Mutating a nanobody against the SIS domain of glutamine--fructose-6-phosphate aminotransferase

The target was the SIS domain of Escherichia coli glutamine--fructose-6-phosphate aminotransferase [isomerizing]: ADELLSKVEHIQILACGTSYNSGMVSRYWFESLAGIPCDVEIASEFRYRKSAVRRNSLMITLSQSGETADTLAGLRLSKELGYLGSLAICNVPGSSLVRESDLALMTNAGTEIGVASTKAFTTQLTVLLMLVAKLSRLKGL

The starting nanobody, numbered sequentially like the target, was: QLQLVESGGGLVQAGGSMRLSCAASRNIADFDPGWHRQAPGKQRELVAKIFEGGIYYADSVKGRFTISRDNTKNTVYLQMNSLKVEDTAVYYCAAFDPPRISLYWGQGTQVTVSS

The two are predicted to dock like this:
Amino acid sequence: ADELLSKVEHIQILACGTSYNSGMVSRYWFESLAGIPCDVEIASEFRYRKSAVRRNSLMITLSQSGETADTLAGLRLSKELGYLGSLAICNVPGSSLVRESDLALMTNAGTEIGVASTKAFTTQLTVLLMLVAKLSRLKGL
Amino acid sequence: QLQLVESGGGLVQAGGSMRLSCAASRNIADFDPGWHRQAPGKQRELVAKIFEGGIYYADSVKGRFTISRDNTKNTVYLQMNSLKVEDTAVYYCAAFDPPRISLYWGQGTQVTVSS
Repeated sequence: ADELLSKVEHIQILACGTSYNSGMVSRYWFESLAGIPCDVEIASEFRYRKSAVRRNSLMITLSQSGETADTLAGLRLSKELGYLGSLAICNVPGSSLVRESDLALMTNAGTEIGVASTKAFTTQLTVLLMLVAKLSRLKGL
Repeated sequence: QLQLVESGGGLVQAGGSMRLSCAASRNIADFDPGWHRQAPGKQRELVAKIFEGGIYYADSVKGRFTISRDNTKNTVYLQMNSLKVEDTAVYYCAAFDPPRISLYWGQGTQVTVSS
């Protein structure tokens, strides 16, 4: 059984730039399709906001490179704050975010040079929707 | 569905070595295997994993622990050398299936390092 994902009661998404937009779109899916409250936060602001962590919250980081400094800092801070676990959604398999997260889902945008923000946005949304569908199934929805 | 069964845990003196094994019921090559541990009163933490991007070790075990797998035996190993009292924990084998977004756990094996 998938013990970690079945326990998720809240989603915290950290991202910067266009990945933040992907997070904001997916928030409606988490809430309406999986019934899970979701907060999306710009990674640089995460450090300065309340450290209160919602019960059984999954930390999700969204990044194309997996090396975005503010997002990495947020992940590292979250490990001291009692999150249920961490999941990176990223295009680079060997990146710092992927290495340091409990789980990783790859956007698999291929080997394209200079990934356009539209392509990054679309592939991130695809992975987020797959995750929403998985969580919805685990909740019996 | 994937079943994981850990073995090899037990009592060991500080400075000693121990190898944990994790037998998988299906072809382990199709999964991203890893080892986590949970010390008394602490949250479960990632110790080591094998994934598409390579191999990861937590800073606390780097240079002392080695994760490996034998696909012909469907087994994942954790070789633990230079053991410290701080390594005392229940060690869990894990396997992640990214396409299905499914994470499988073993039941855990106790490792106790005595001074």

All structures and binding effects described here were predicted by computation, and none was measured in an experiment.

1. The first step changed Arg100 to Ala and Ser102 to Asp in the binder's CDR3. Both old residues hydrogen-bonded to target Lys134, Arg100 through its backbone. Predicted binding was much stronger, and this design became the incumbent. Asp102 formed a salt bridge with the lysine, Ala100 only grazed it, and binder Leu103 lost a backbone hydrogen bond to target Asp2. The new charge pair probably outweighed the losses, although neither mutation was tested alone.

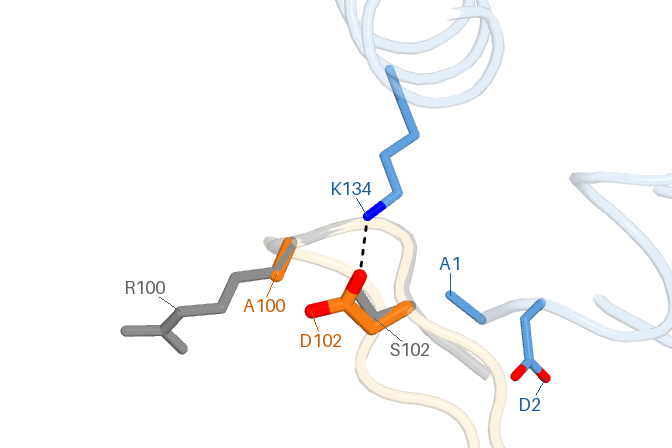
Ser102 to Asp and Arg100 to Ala near target Ala1, Asp2 and Lys134, with old side chains gray, new ones orange and target residues blue. These views use one predicted model apiece and draw its polar contacts as dashes; the description keeps to bonds found in a majority of the models.

2. In CDR2, Ile55 to Glu came with Tyr56 to Asp. Ile55 had brushed target Arg99, while Tyr56 lay against Arg99 and Glu100. Computed binding went down, so the incumbent stayed. Glu55 made no lasting contact, and Asp56 formed a salt bridge with Arg99 but no longer reached Glu100. The broad aromatic ring may have been worth more here than a charge pair.

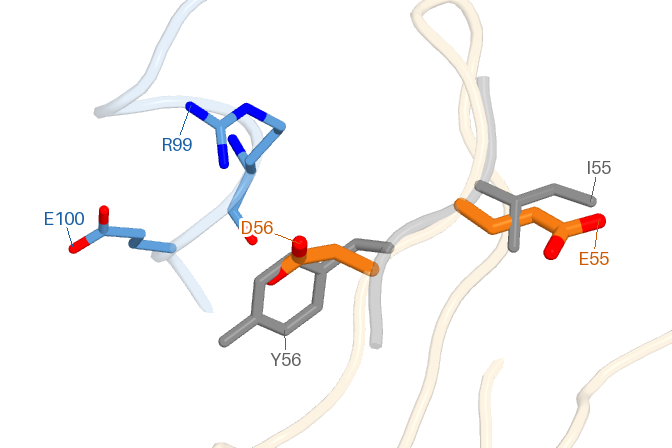
Tyr56 to Asp and Ile55 to Glu beside target Arg99 and Glu100.

3. Next came Phe96 to Met and Ile101 to Ala in CDR3. Phe96 had rested on target Leu103 and Leu105, and Ile101 on Leu105, Met130, Leu131 and Lys134. The predicted effect was strongly negative, and the pair was dropped. The binder could no longer be placed reliably, plausibly because losing a ring and a branched side chain left this largely hydrophobic patch poorly covered.

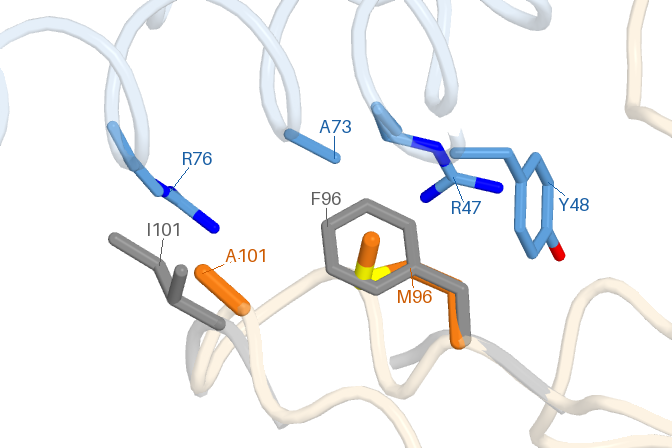
Ile101 to Ala and Phe96 to Met, with the old binder laid onto the new pose, near target Arg47, Tyr48, Ala73 and Arg76.

4. Pro99 to Ser was paired with Ala100 to Arg, which restored the starting arginine. The old CDR3 residues only skimmed target Met130 and Lys134, respectively. The modelled interaction got stronger, and both mutations were kept. The new residues touched the same partners just as lightly, so contacts did not explain the gain. Removing proline may have let the loop settle more comfortably.

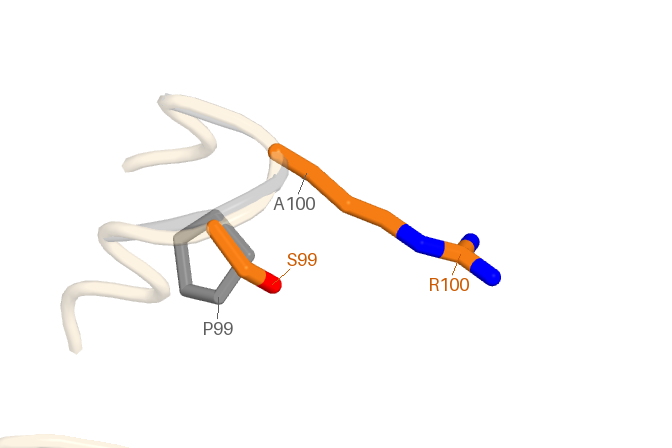
Pro99 to Ser and Ala100 to Arg, with no target residue close enough to draw.

5. This step combined Asp30 to Asn in CDR1 with Glu52 to Arg in CDR2. Asp30 had no stable target contact, while Glu52 leaned on target Pro93. Predicted binding was essentially unchanged, and the incumbent remained. Asn30 found no partner, and Arg52 scarcely reached Pro93. Elsewhere, binder Leu103 gained contact with target Leu5 while hydrogen bonds to target Tyr83 and Lys134 disappeared, changes that may have cancelled out.

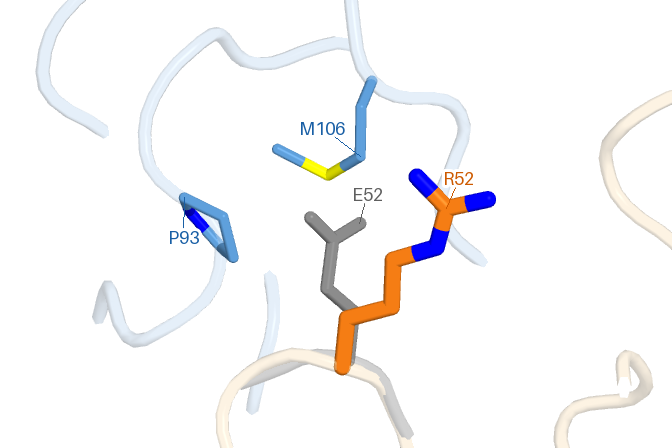
Glu52 to Arg beside target Pro93 and Met106.

6. Phe51 to Tyr in CDR2 accompanied Asp102 to Pro in CDR3. Phe51 had sat against target Val98 and Arg99, and Asp102 held the salt bridge to target Lys134. Computed binding fell sharply, and neither mutation was kept. No dependable pose emerged. Proline removed the charge and restricted the backbone, a plausible cause, though the tyrosine's share could not be separated.

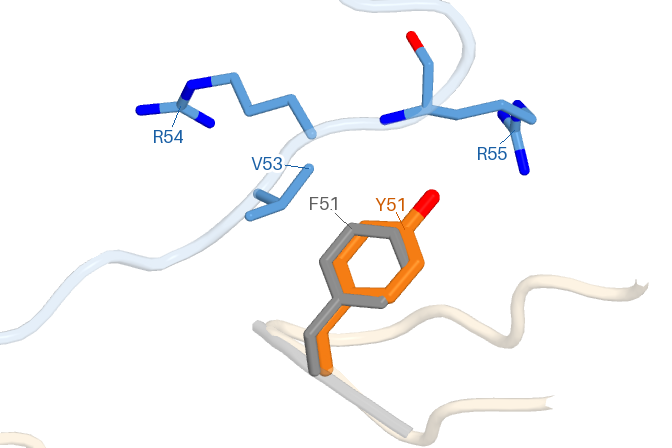
Phe51 to Tyr, with the old binder laid onto the new pose, near target Val53, Arg54 and Arg55.

7. Phe51 to Tyr was then tried with Ile101 to Leu. Phe51 had covered target Val98 and Arg99, while Ile101 occupied the patch around target Leu105 and hydrogen-bonded through its backbone to Lys134. The pair was predicted to weaken binding greatly and was discarded. Tyr51 added contact with target Gly94, and Leu101 kept the same neighbours but lost the hydrogen bond. Binder Gln43 lost its bonds to the target backbone, and binder Asp102 came near the like-charged target Asp2. The binder seemed to have shifted, at a cost that a new salt bridge from its Arg44 to target Glu3 did not repay.

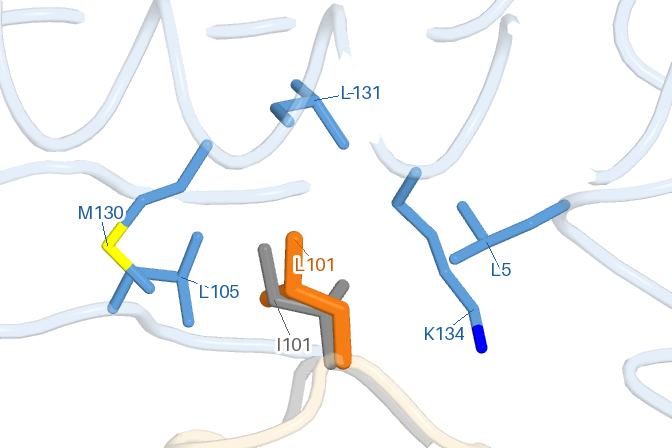
Ile101 to Leu among target Leu5, Leu105, Met130, Leu131 and Lys134.

8. Within CDR2, Phe51 to Tyr was joined by Glu52 to Arg. The phenylalanine had touched target Val98 and Arg99, and the glutamate Pro93. The modelled interaction got much weaker, leaving the incumbent in place. Tyr51 kept both partners, but Arg52 had no steady one. In the binder's framework, His36 and Gln43 lost contacts while Arg44 paired with target Asp2, which suggested a less favorable seating.

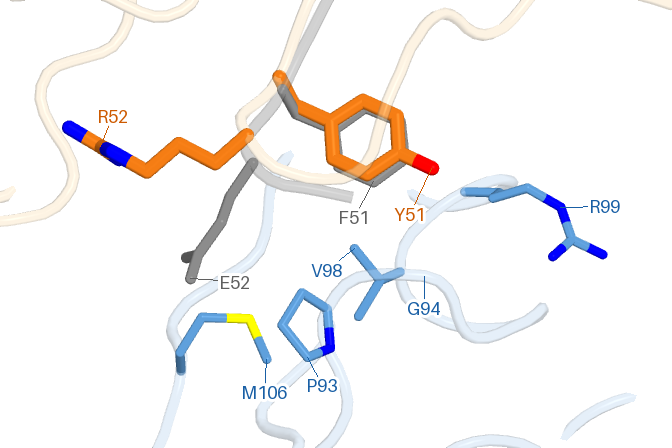
Phe51 to Tyr and Glu52 to Arg near target Pro93, Gly94, Val98, Arg99 and Met106.

9. Lys49 to Tyr and Ile101 to Gln followed. Lys49, in CDR2, had hydrogen-bonded to the backbone of target Val98 and Ser101 and lain against Arg99, while Ile101 contacted Leu105, Met130, Leu131 and Lys134. Predicted binding was far weaker, and the incumbent stood. The pose was too uncertain to assign contacts. Tyrosine probably could not mimic lysine's bonds to backbone carbonyls, and glutamine's polar amide may have suited the hydrophobic patch poorly.

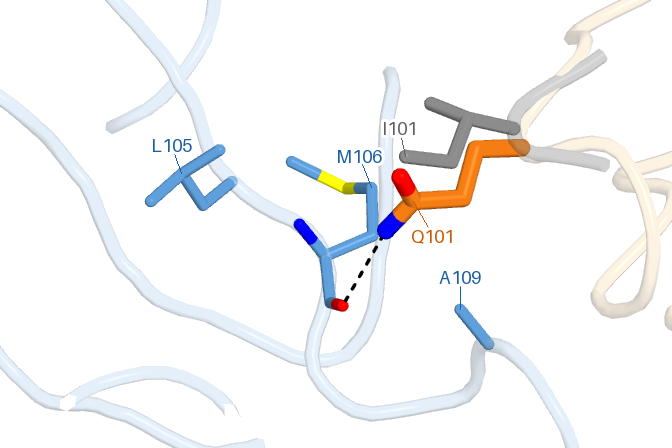
Ile101 to Gln, with the old binder laid onto the new pose, near target Leu105, Met106 and Ala109.

10. Pro33 to Val in CDR1 and Asp97 to Asn in CDR3 replaced residues with no persistent target contact. The predicted effect was slightly positive, and both entered the incumbent. Neither new residue engaged the target, so the contacts offered no explanation.

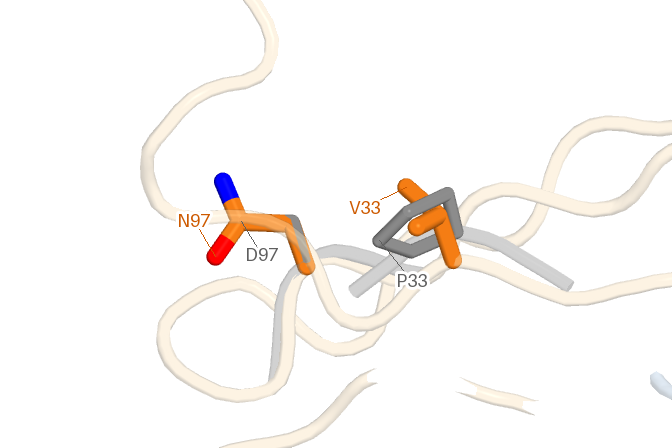
Pro33 to Val and Asp97 to Asn, with no target residue close enough to draw.

11. CDR3 then received Phe96 to Tyr and Asp102 to Tyr. The phenylalanine had covered target Leu103 and Leu105, and the aspartate had paired with Lys134. Computed binding went down steeply, and the pair was set aside. No trustworthy pose was found. Losing the salt bridge, pushing a hydroxyl against leucines, or both could have been responsible.

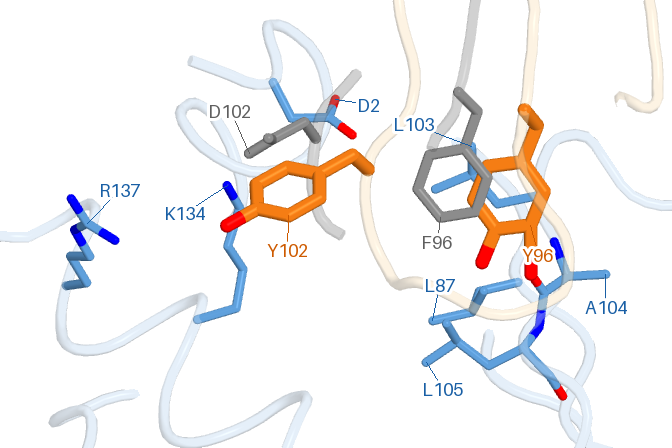
Phe96 to Tyr and Asp102 to Tyr near target residues including Asp2, Leu103, Leu105 and Lys134.

12. Glu52 to Arg was tested alone, at the position resting on target Pro93. Predicted binding was slightly stronger, and the mutation was carried forward. Arg52 kept that contact and added a hydrogen bond to target Asn108, which likely explained the gain. The bond had not appeared in steps 5 or 8, so arginine's longer reach seemed useful only in some sequence backgrounds.

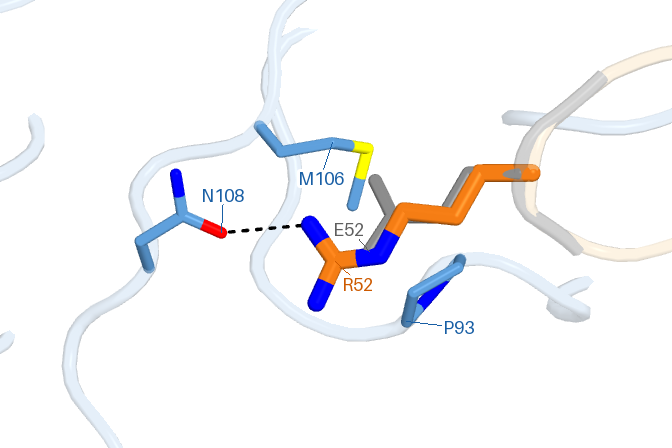
Glu52 to Arg beside target Pro93, Met106 and Asn108.

13. Phe51 to Tyr was combined with Arg52 to Tyr. Phe51 had contacted target Val98 and Arg99, and Arg52 had engaged Pro93 and Asn108. Computed binding hardly moved, and the incumbent was retained. Tyr51 traded Arg99 for contact with Pro93 and a hydrogen bond to its backbone, while Tyr52 lay on Pro93 and Met106 without the Asn108 bond. Gains and losses apparently balanced, and Tyr51 was tolerable in this setting.

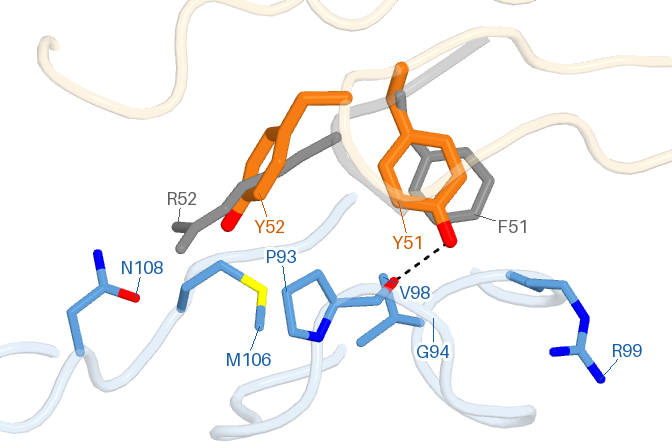
Phe51 to Tyr and Arg52 to Tyr near target Pro93, Gly94, Val98, Arg99, Met106 and Asn108.

14. Arg100 to Asp came with Ile101 to Tyr. Arg100 had only grazed target Lys134, whereas Ile101 bonded to it through the backbone and nestled against Leu105, Met130 and Leu131. The modelled interaction became far weaker, and both mutations were rejected. Asp100 still hardly reached the lysine. Tyr101 kept the same neighbours but exchanged the Lys134 bond for one to the backbone of target Val127. Binder Gln43 and Leu103 each lost an interaction, so the larger ring may have displaced the binder, though the charge reversal could also have mattered.

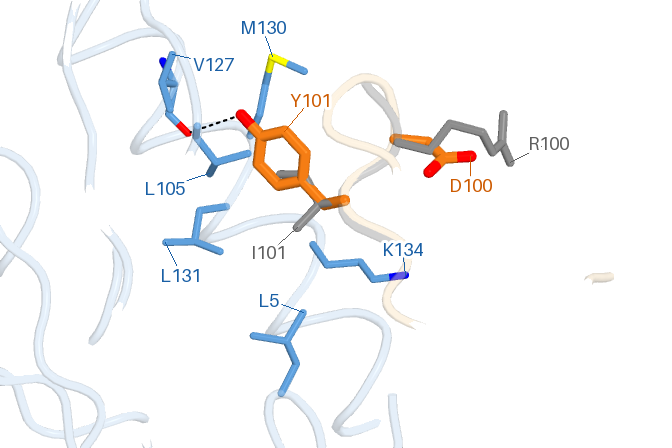
Ile101 to Tyr and Arg100 to Asp among target Leu5, Leu105, Val127, Met130, Leu131 and Lys134.

The best design came from step 12, with a confidently modelled interface and much stronger predicted binding than the start. It carried Pro33 to Val, Glu52 to Arg, Asp97 to Asn, Pro99 to Ser and Ser102 to Asp: QLQLVESGGGLVQAGGSMRLSCAASRNIADFDVGWHRQAPGKQRELVAKIFRGGIYYADSVKGRFTISRDNTKNTVYLQMNSLKVEDTAVYYCAAFNPSRIDLYWGQGTQVTVSS

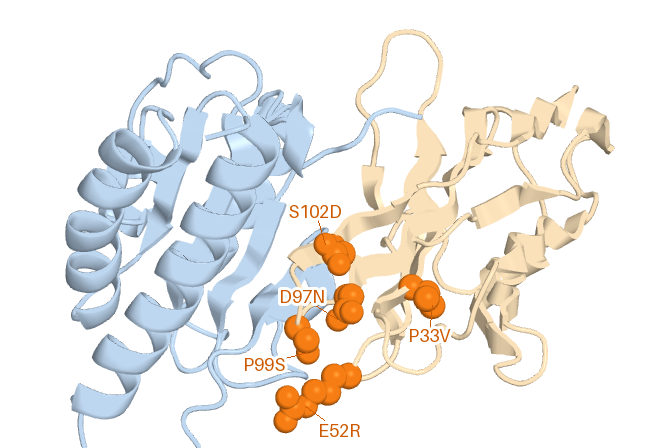
The final complex, with the target pale blue, the binder pale orange and side chains that differ from the start as orange spheres.

In CDR3, the predictions favored hydrophobic Phe96 and Ile101 against target Leu103, Leu105, Met130 and Leu131, with an acidic residue at binder position 102 facing target Lys134. In CDR2, they favored Lys49 bonding to the target backbone, aromatic Phe51 and Tyr56 around target Arg99 and, modestly, Arg52 reaching target Asn108. Binder His36, Gln43, Leu103 and Trp105 completed the interface but were never varied.

The predictions disfavored designs that replaced Ile101, even with leucine, or gave up the binder's Lys49, Tyr56, Phe96 or Asp102, and no design with Tyr51 improved on the incumbent. Because those mutations all came in pairs, the evidence against any single one remained indirect.